The target is holo-[acyl-carrier-protein] synthase from Natranaerobius thermophilus.

Target sequence: MIIGLGVDIIEIARIKKVYNKFPWKFVNKLFSDREQKKLMTLHNPNEYISGRFAAKEAVAKAFGTGIGQVRWKDIEILTADEGYPVVNLHGEALNKAEELGVTKVYLSISHSKTSAVANAILWSD

Starting minibinder sequence: NDFSAVESENLDGMSIEEKIAATVKAVIENMPPEAIEEVREKIKEKLEEIIKEFGEEEVLADIL

The two are predicted to dock like this:
């Protein structure tokens, strides 16, 4: 059964502007060390940052909280060896998932040249 | 607590509504078929809210 649903859209130009102004503060606020290691391997970090930003927002919205008690790093989105993203929940995000009986997170991340879009669905078997 | 996700590319030339629809279609493809109508209903309820939020910039201010 569906426990929650969240959608977020972000303009890549807005991400680029913040990243160019405060790259260290922005990255350290949003991303775990493992996410930052992946970021450093990329030729075009703005698409990755924008996609992960939208995805974390979508998951937080699906919990019904948004980002706040559920922190940016509580929603860790890693890259599997096969190349696809994998969601790891920590801290308050994990607590909420357990309280709500969430057994699966369905997440899609898509890009255009100008925007990133994410859709998250929390599911209980 | 590893949860799978799908990443797709190339929404170029799409409207906001079309981008949302493509992203929903991608997530549904990994879900049980019996869930599809409930997802569509919930998306329909949220669609106007999602479109209104697209123009808002307050989210980035919270990072700084």
């Amino acid at each position: 059964m569906i426990i929650g649903l969240g959608v977020d859209i972000i303009e890549i130009a807005r991400i680029k502007k913040v990243y160019n102004k405060f790259p260290w503060k922005f990255v350290n606020k949003l991303f775990s060390d493992r996410e930052q290691k992946k970021l450093m391997t990329l030729h075009n970090p703005n698409e990755y940052i924008s996609g992960r930003f939208a995805a974390k927002e979508a998951v937080a919205k699906a919990f019904g909280t948004g980002i706040g008690q559920v922190r940016w790093k509580d929603i860790e989105i890693l890259t599997a060896d096969e190349g696809y993203p994998v969601v790891n929940l920590h801290g308050e995000a994990l607590n909420k998932a357990e309280e709500l009986g969430v057994t699966k997170v369905y997440l899609s991340i898509s890009h255009s040249k100008t925007s990133a879009v994410a859709n998250a669905i929390l599911w209980s078997d | 607590n590893d949860f799978s996700a799908v990443e797709s590319e190339n929404l170029d030339g799409m409207s906001i509504e079309e981008k949302i629809a493509a992203t929903v279609k991608a997530v549904i493809e990994n879900m049980p078929p019996e869930a599809i109508e409930e997802v569509r209903e919930k998306i329909k309820e949220k669609l106007e809210e999602i479109i209104k939020e697209f123009g808002e910039e307050e989210v980035l201010a919270d990072i700084l």

All structures here, and all judgments of whether an edit strengthens, weakens or preserves binding, are computed rather than measured.

## Variant 1: position 19

Binder K19 hydrogen-bonds to target S112 and S115 and rests against V117. What does K to Y at position 19 do?

Prediction: Predicted binding is weaker, so the starting design remains the incumbent, the design that receives the next edit. The model cannot place the variant reliably. A rigid ring may fit poorly where a flexible chain lay.

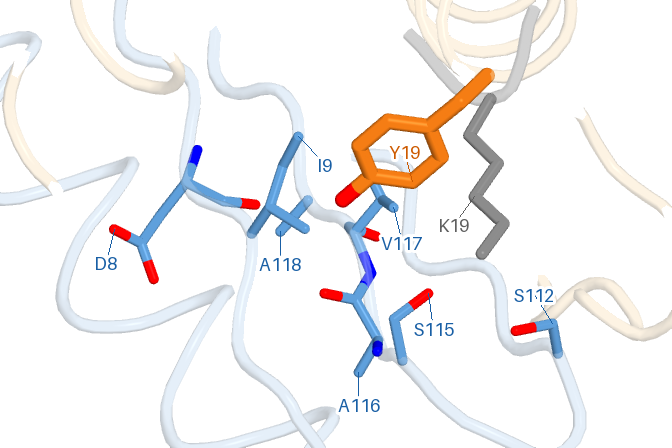
K to Y at position 19, overlaid on the earlier pose, with the old side chain gray, the new one orange and target residues, including S112, S115 and V117, blue. The close-ups each come from a single predicted structure, whose polar contacts are dashed; some don't hold up in repeat predictions, and the text doesn't count them.

## Variant 2: positions 31, 63 and 64

Binder M31 touches target Y106, I121 and W123. In the binder's tail, I63 meets target F26, K29, L30, F53 and W72, while L64 meets target V18 and F22. What follows from M to Y at position 31, I to Y at 63 and L to N at 64?

Prediction: The variant underperforms in silico and is dropped. Its pose is uncertain. Adding polar groups against largely hydrophobic patches may be costly.

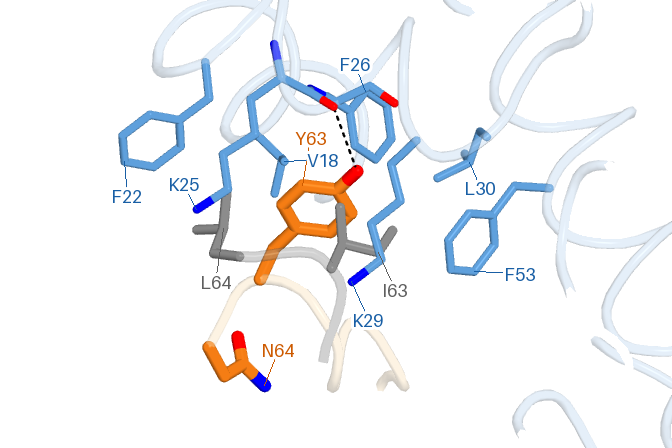
I to Y at position 63 and L to N at 64, near target F22, F26 and F53.

## Variant 3: positions 23, 32 and 42

Binder T23 lies against target S108 and V117 to N119, P32 against target W123, and K42 against target I2. How do T to S at position 23, P to S at 32 and K to R at 42 fare?

Prediction: The variant is less likely to bind, by the model, and the incumbent stays. With no dependable pose, lost packing from threonine and proline is only a guess.

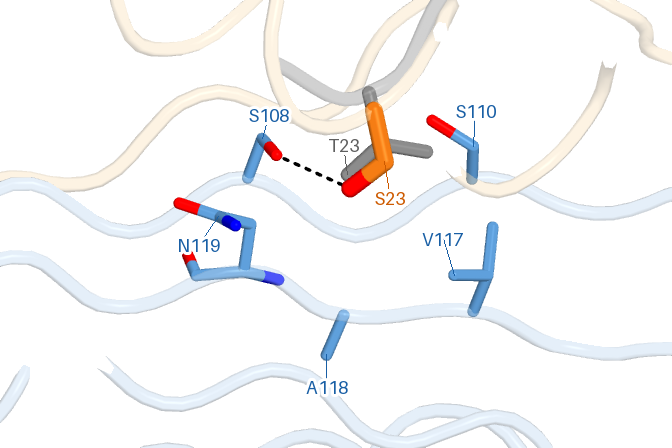
T to S at position 23, near target S108, V117 and N119.

## Variant 4: position 19

Binder K19, in the first helix, still bonds to target S112 and S115 beside V117. What about K to M at position 19?

Prediction: Predicted binding is stronger, and this becomes the incumbent. M19 gives up the hydrogen bonds but fits against target H111, S112, S115 and V117, while the binder's strands gain backbone bonds to target L107 and H111. Methionine probably suits this spot by being uncharged, unlike lysine, and flexible, unlike tyrosine.

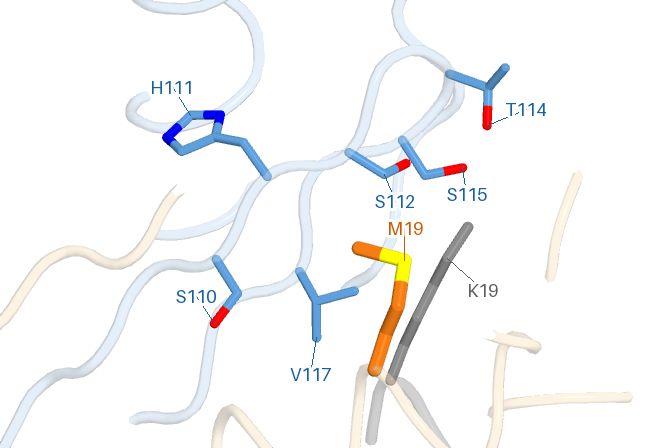
K to M at position 19, near target H111, S112, S115 and V117.

## Variant 5: positions 5, 23 and 54

Binder A5 touches target P85 and L107, T23 bonds to target S108 and S110, and F54 meets target I9 and E11. What comes of A to L at position 5, T to K at 23 and F to I at 54?

Prediction: The variant is far less likely to bind, by the model, and is discarded. No trustworthy pose emerges. Lysine may be too long and charged for the closely surrounded position 23, though the other edits could contribute.

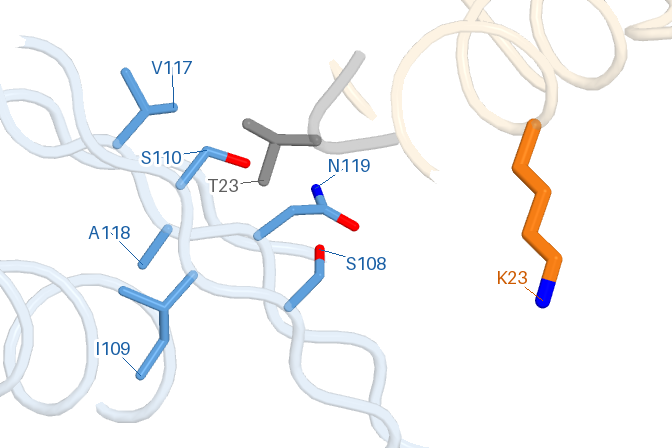
T to K at position 23, overlaid on the earlier pose near target S108, S110 and N119.

## Variant 6: position 23

Binder T23 faces two target strands, bonding to S108 and S110 and touching V117 to N119. What does T to N at position 23 do alone?

Prediction: It outperforms the incumbent in silico and replaces it. N23 bonds to both serines and adds hydrogen bonds to the target backbone at S108, V117 and N119. Its amide, both donor and acceptor, seems well matched to these polar groups.

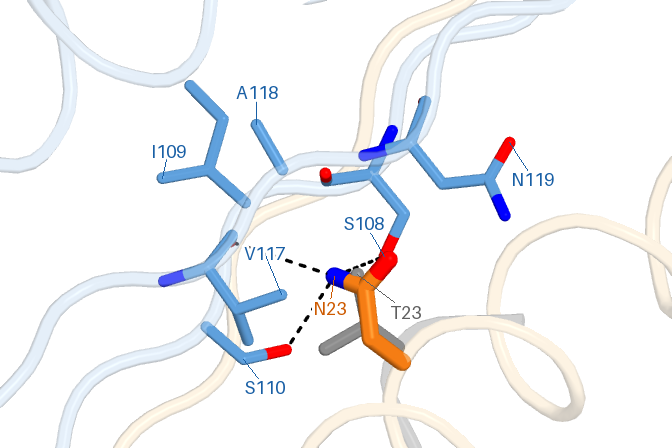
T to N at position 23, near target S108, S110, V117 and N119.

## Variant 7: positions 8, 39 and 63

Binder S8 pairs with the target backbone at I109 and H111 and bonds to S110. Binder V39 touches target I121, and I63 the patch around target F53. How do S to R at position 8, V to A at 39 and I to V at 63 fare?

Prediction: Predicted binding is much weaker, so the incumbent stands. R8 keeps the pairing but loses the S110 bond, A39 only grazes the target, and V63 makes no lasting contact. These losses plausibly add up.

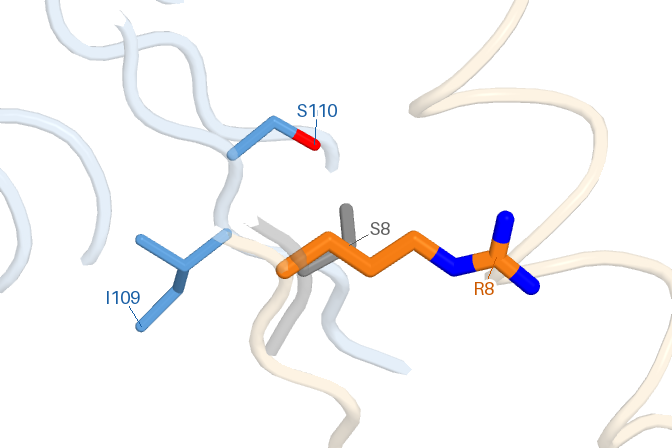
S to R at position 8, near target I109 and S110.

## Variant 8: position 1

In the incumbent, binder N1 only brushes target V87 and N88. What happens with N to L at position 1?

Prediction: The variant is more likely to bind, by the model, and is carried forward. L1 nestles against target L89, V102, T103 and V105, and binder D2 gains backbone bonds to target T103 and V105. A hydrophobic anchor may secure the chain's end.

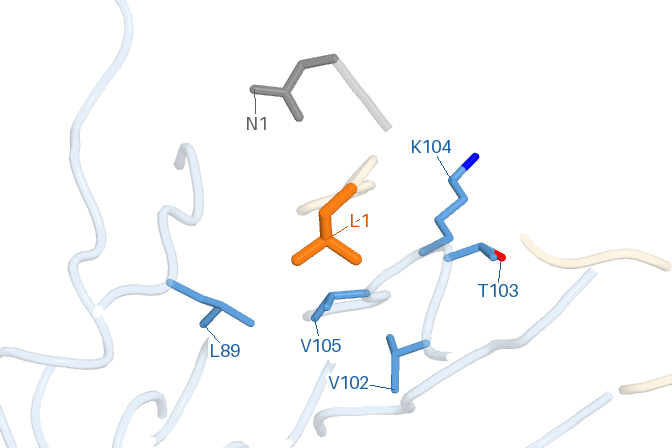
N to L at position 1, with the old binder overlaid on the new pose, near target L89, V102 and V105.

## Variant 9: positions 4, 9 and 54

Binder S4 pairs with target V105 and L107, E9 touches target H111 near the like-charged E47, and F54 covers target I9, I10 and E11. What results from S to R at position 4, E to N at 9 and F to I at 54?

Prediction: The variant underperforms by a wide margin in silico and is set aside. R4 preserves the pairing, N9 scarcely reaches target H111, and I54 retains only target I9. Losing the ring's broad coverage may matter, but that edit is never tested alone.

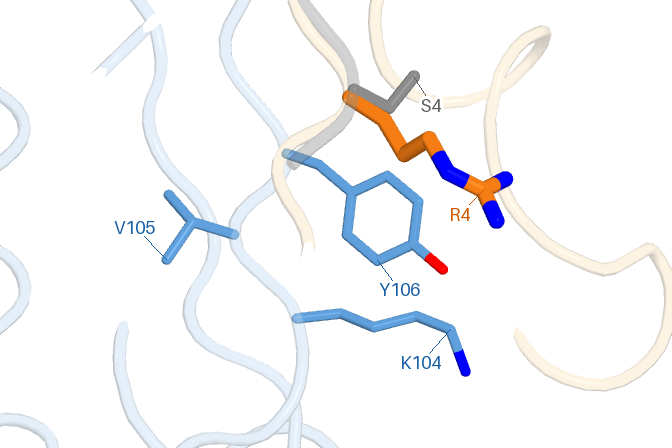
S to R at position 4, near target K104, V105 and Y106.

## Variant 10: positions 1, 23 and 55

Binder L1 sits against target L89 and V105, N23 bonds across two target strands, and G55 skims target R14. What about L to N at position 1, N to T at 23 and G to S at 55?

Prediction: Predicted binding is far weaker, and the incumbent is kept. N1 hardly engages, binder D2 loses its backbone pairing, T23 lacks asparagine's bonds to the target backbone, and S55 finds no stable partner. Undoing two earlier gains together is the likely cause.

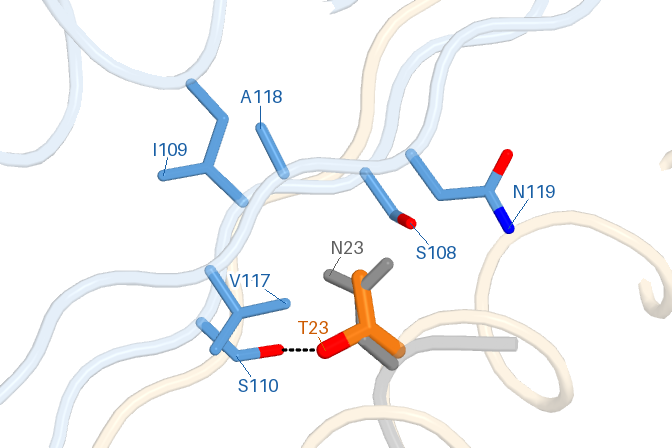
N to T at position 23, near target S108, S110, V117 and N119.

## Variant 11: position 31

Binder M31, in the loop between the helices, lies against target Y106, I121 and W123. How does M to Y at position 31 fare by itself?

Prediction: By the model, it is less likely to bind, so methionine stays. Y31 gains a hydrogen bond to target N119 but leaves W123, and binder V27 loses target I121. The stiff ring apparently disturbs more packing than its bond repays.

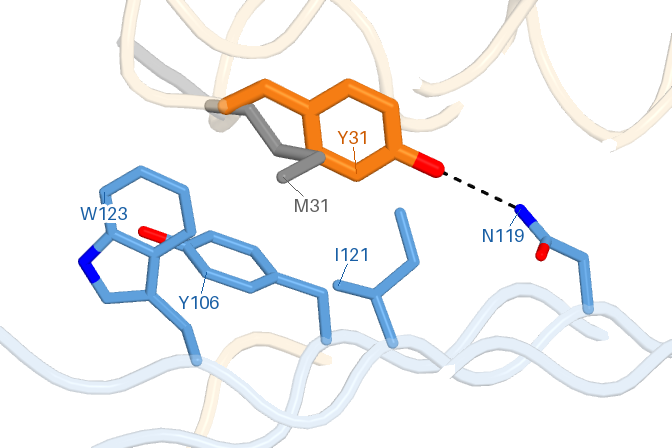
M to Y at position 31, near target Y106, N119, I121 and W123.

## Variant 12: positions 3, 7 and 56

Binder F3 touches target V86, E7 forms a salt bridge with target R52 and a hydrogen bond with H111, and the backbone of binder E56 bonds to target R14. What follows from F to Y at position 3, E to V at 7 and E to G at 56?

Prediction: The combination underperforms in silico and is not kept. Y3 adds contact with target V87, but V7 loses both polar interactions and G56 loses the R14 bond. Those missing links probably account for the decline.

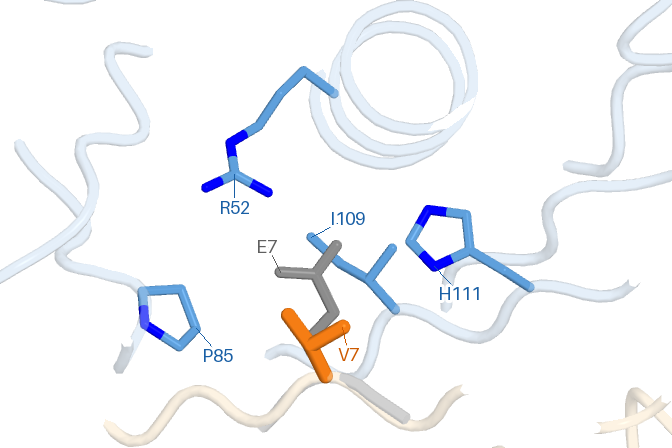
E to V at position 7, near target R52, P85, I109 and H111.

## Variant 13: position 3

Binder F3, in the first strand, rests on target V86. What does F to Y at position 3 do alone?

Prediction: Predicted binding is about the same, and the incumbent keeps F3. Y3 touches target V86 and V87, and its hydroxyl seems to add little. This points to the edits at 7, 56 or both as the previous variant's problem.

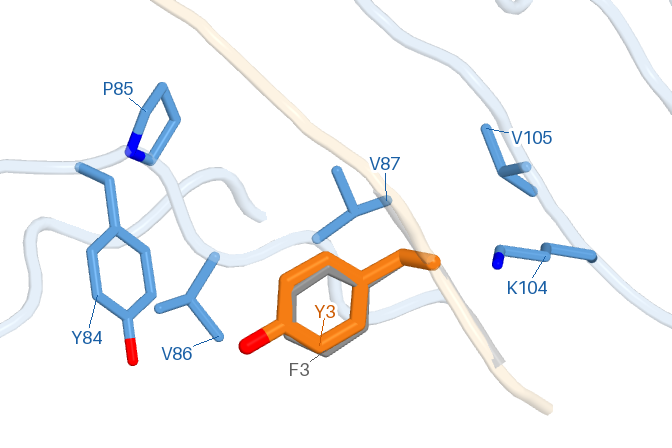
F to Y at position 3, near target V86 and V87.

## Variant 14: position 26

Binder A26, in the first helix, only just reaches target S108. What comes of A to I at position 26?

Prediction: The variant is less likely to bind, by the model, so alanine remains. I26 merely grazes target S108 and S110, while binder N23 loses hydrogen bonds to target S108 and V117. The extra bulk may unsettle that neighboring network.

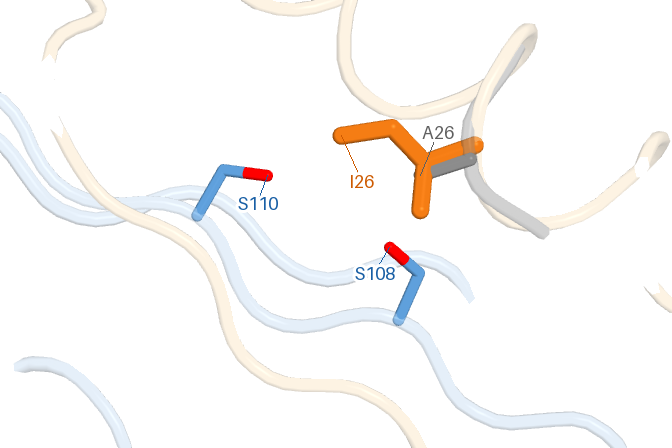
A to I at position 26, near target S108 and S110.

## Variant 15: positions 3, 30 and 56

Binder F3 meets target V86, N30 meets target Y106, and E56 bonds through its backbone to target R14. How do F to L at position 3, N to I at 30 and E to D at 56 fare?

Prediction: Together they underperform in silico, leaving the incumbent in place. L3 shifts to target V87, L89 and V105, I30 stays on target Y106, and D56 has no consistent contact. Losing the R14 bond may contribute, as in variant 12.

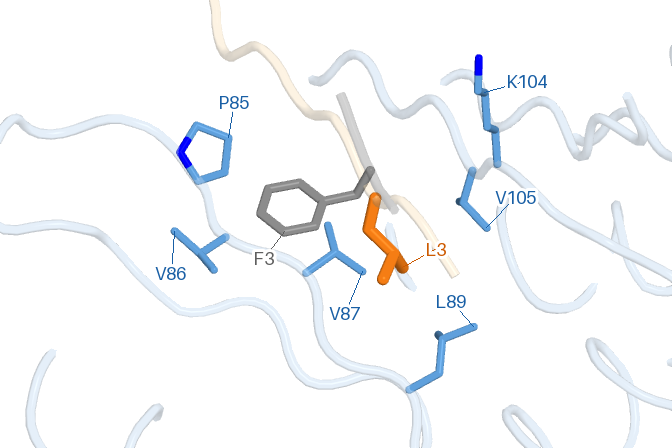
F to L at position 3, near target V86, V87, L89 and V105.

## Variant 16: positions 8, 16 and 59

Binder S8 pairs with target I109 and H111, I16 touches target I9, and V59 touches target F53. What happens with S to T at position 8, I to P at 16 and V to S at 59?

Prediction: Predicted binding is stronger, and all three edits are adopted. T8 keeps the pairing, P16 and S59 largely disengage, and the backbone of binder E58 gains a bond to target R14. The contacts do not readily explain the gain, though threonine's preference for strands might help.

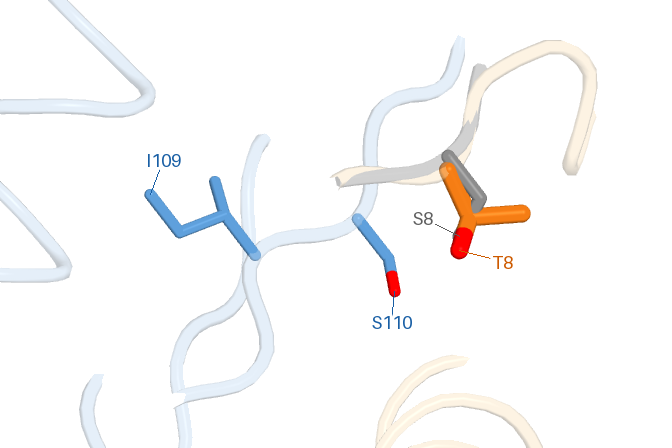
S to T at position 8, near target I109 and S110.

## Variant 17: positions 1, 10 and 61

Binder L1 touches target L89, V102 and T103, N10 pairs with target H111, and A61 brushes target V18 and F22. What results from L to N at position 1, N to G at 10 and A to L at 61?

Prediction: The variant outperforms in silico and becomes the incumbent. L61 settles against target V18 and F22, and G10 keeps its backbone bond. N1 bonds to the backbone of target L89, as the binder's first strand trades pairing with target T103 and V105 for V87. Fuller tail packing and this new pairing may offset losing L1, but no edit can be credited alone.

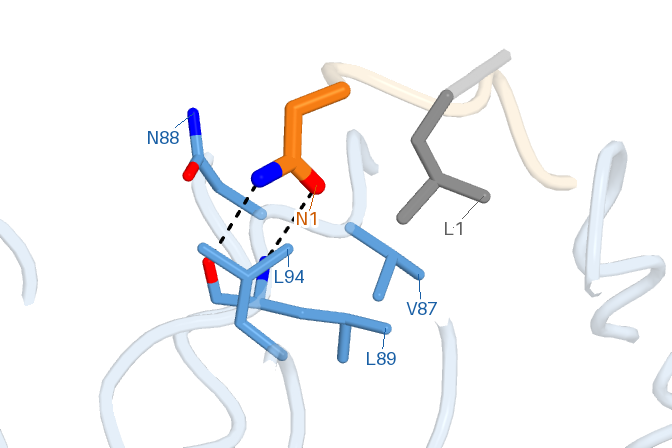
L to N at position 1, with the old binder overlaid on the new pose, near target V87, N88 and L89.

## Variant 18: positions 24, 46 and 54

Binder V24 skims target N119, K46 lies on target L5, and F54 covers target I9 to E11. What about V to L at position 24, K to R at 46 and F to Y at 54?

Prediction: Predicted binding is weaker, and the incumbent holds. L24 meets target N119, R46 bonds to the backbone of target L5, and Y54 bonds to target S115, while binder K42 loses target I2 and L5. These mixed changes leave the cause unclear.

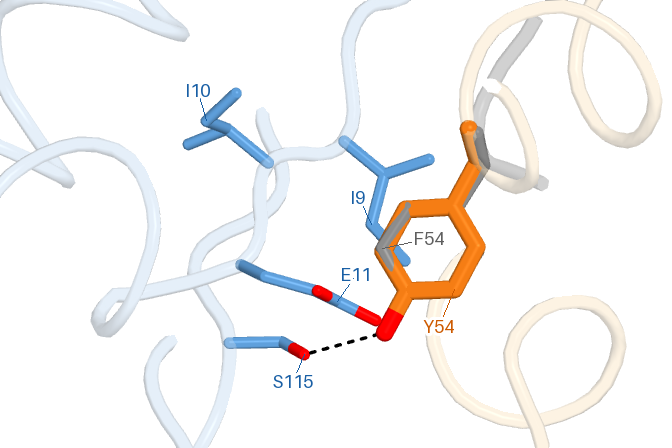
F to Y at position 54, near target I9, I10, E11 and S115.

## What this target wants

The best design overall is variant 17, with far stronger predicted binding than the start. It carries T8, G10, P16, M19, N23, S59 and L61.

Final sequence: NDFSAVETEGLDGMSPEEMIAANVKAVIENMPPEAIEEVREKIKEKLEEIIKEFGEEESLLDIL

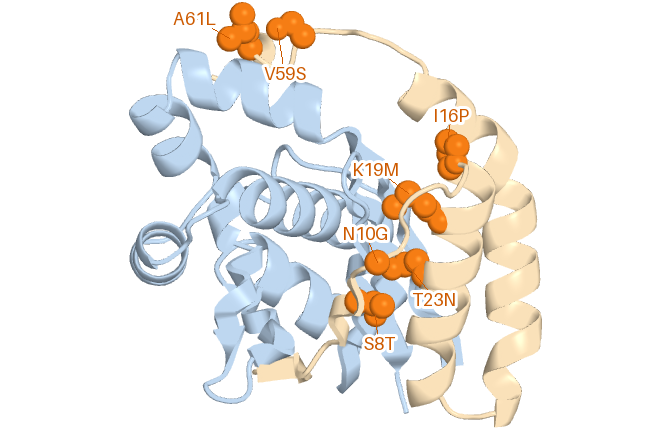
The final complex, with the target pale blue, the binder pale orange and side chains that differ from the start as orange spheres.

The predictions favor a binder whose opening residues pair, backbone to backbone, with target P85, V87 and L107 to H111, with glutamate at binder position 7 reaching target R52. Position 1 can use leucine or asparagine, depending on context, and position 3 accepts phenylalanine or tyrosine.

In the first helix, single edits support flexible, uncharged methionine at 19 and asparagine at 23, whose amide bonds to target S108, S110 and N119. They also favor small alanine at 26 and, in the following loop, methionine at 31 against target Y106, I121 and W123.

Less certainly, since these edits come in groups, the predictions favor phenylalanine at 54, a backbone bond to target R14, and large aliphatic residues at 61, 63 and 64 against the patch around target F22 and F53. They disfavor tyrosine at 19 or 31, extra bulk at 26, and new hydrogen bonds gained at the expense of hydrophobic packing around target W123.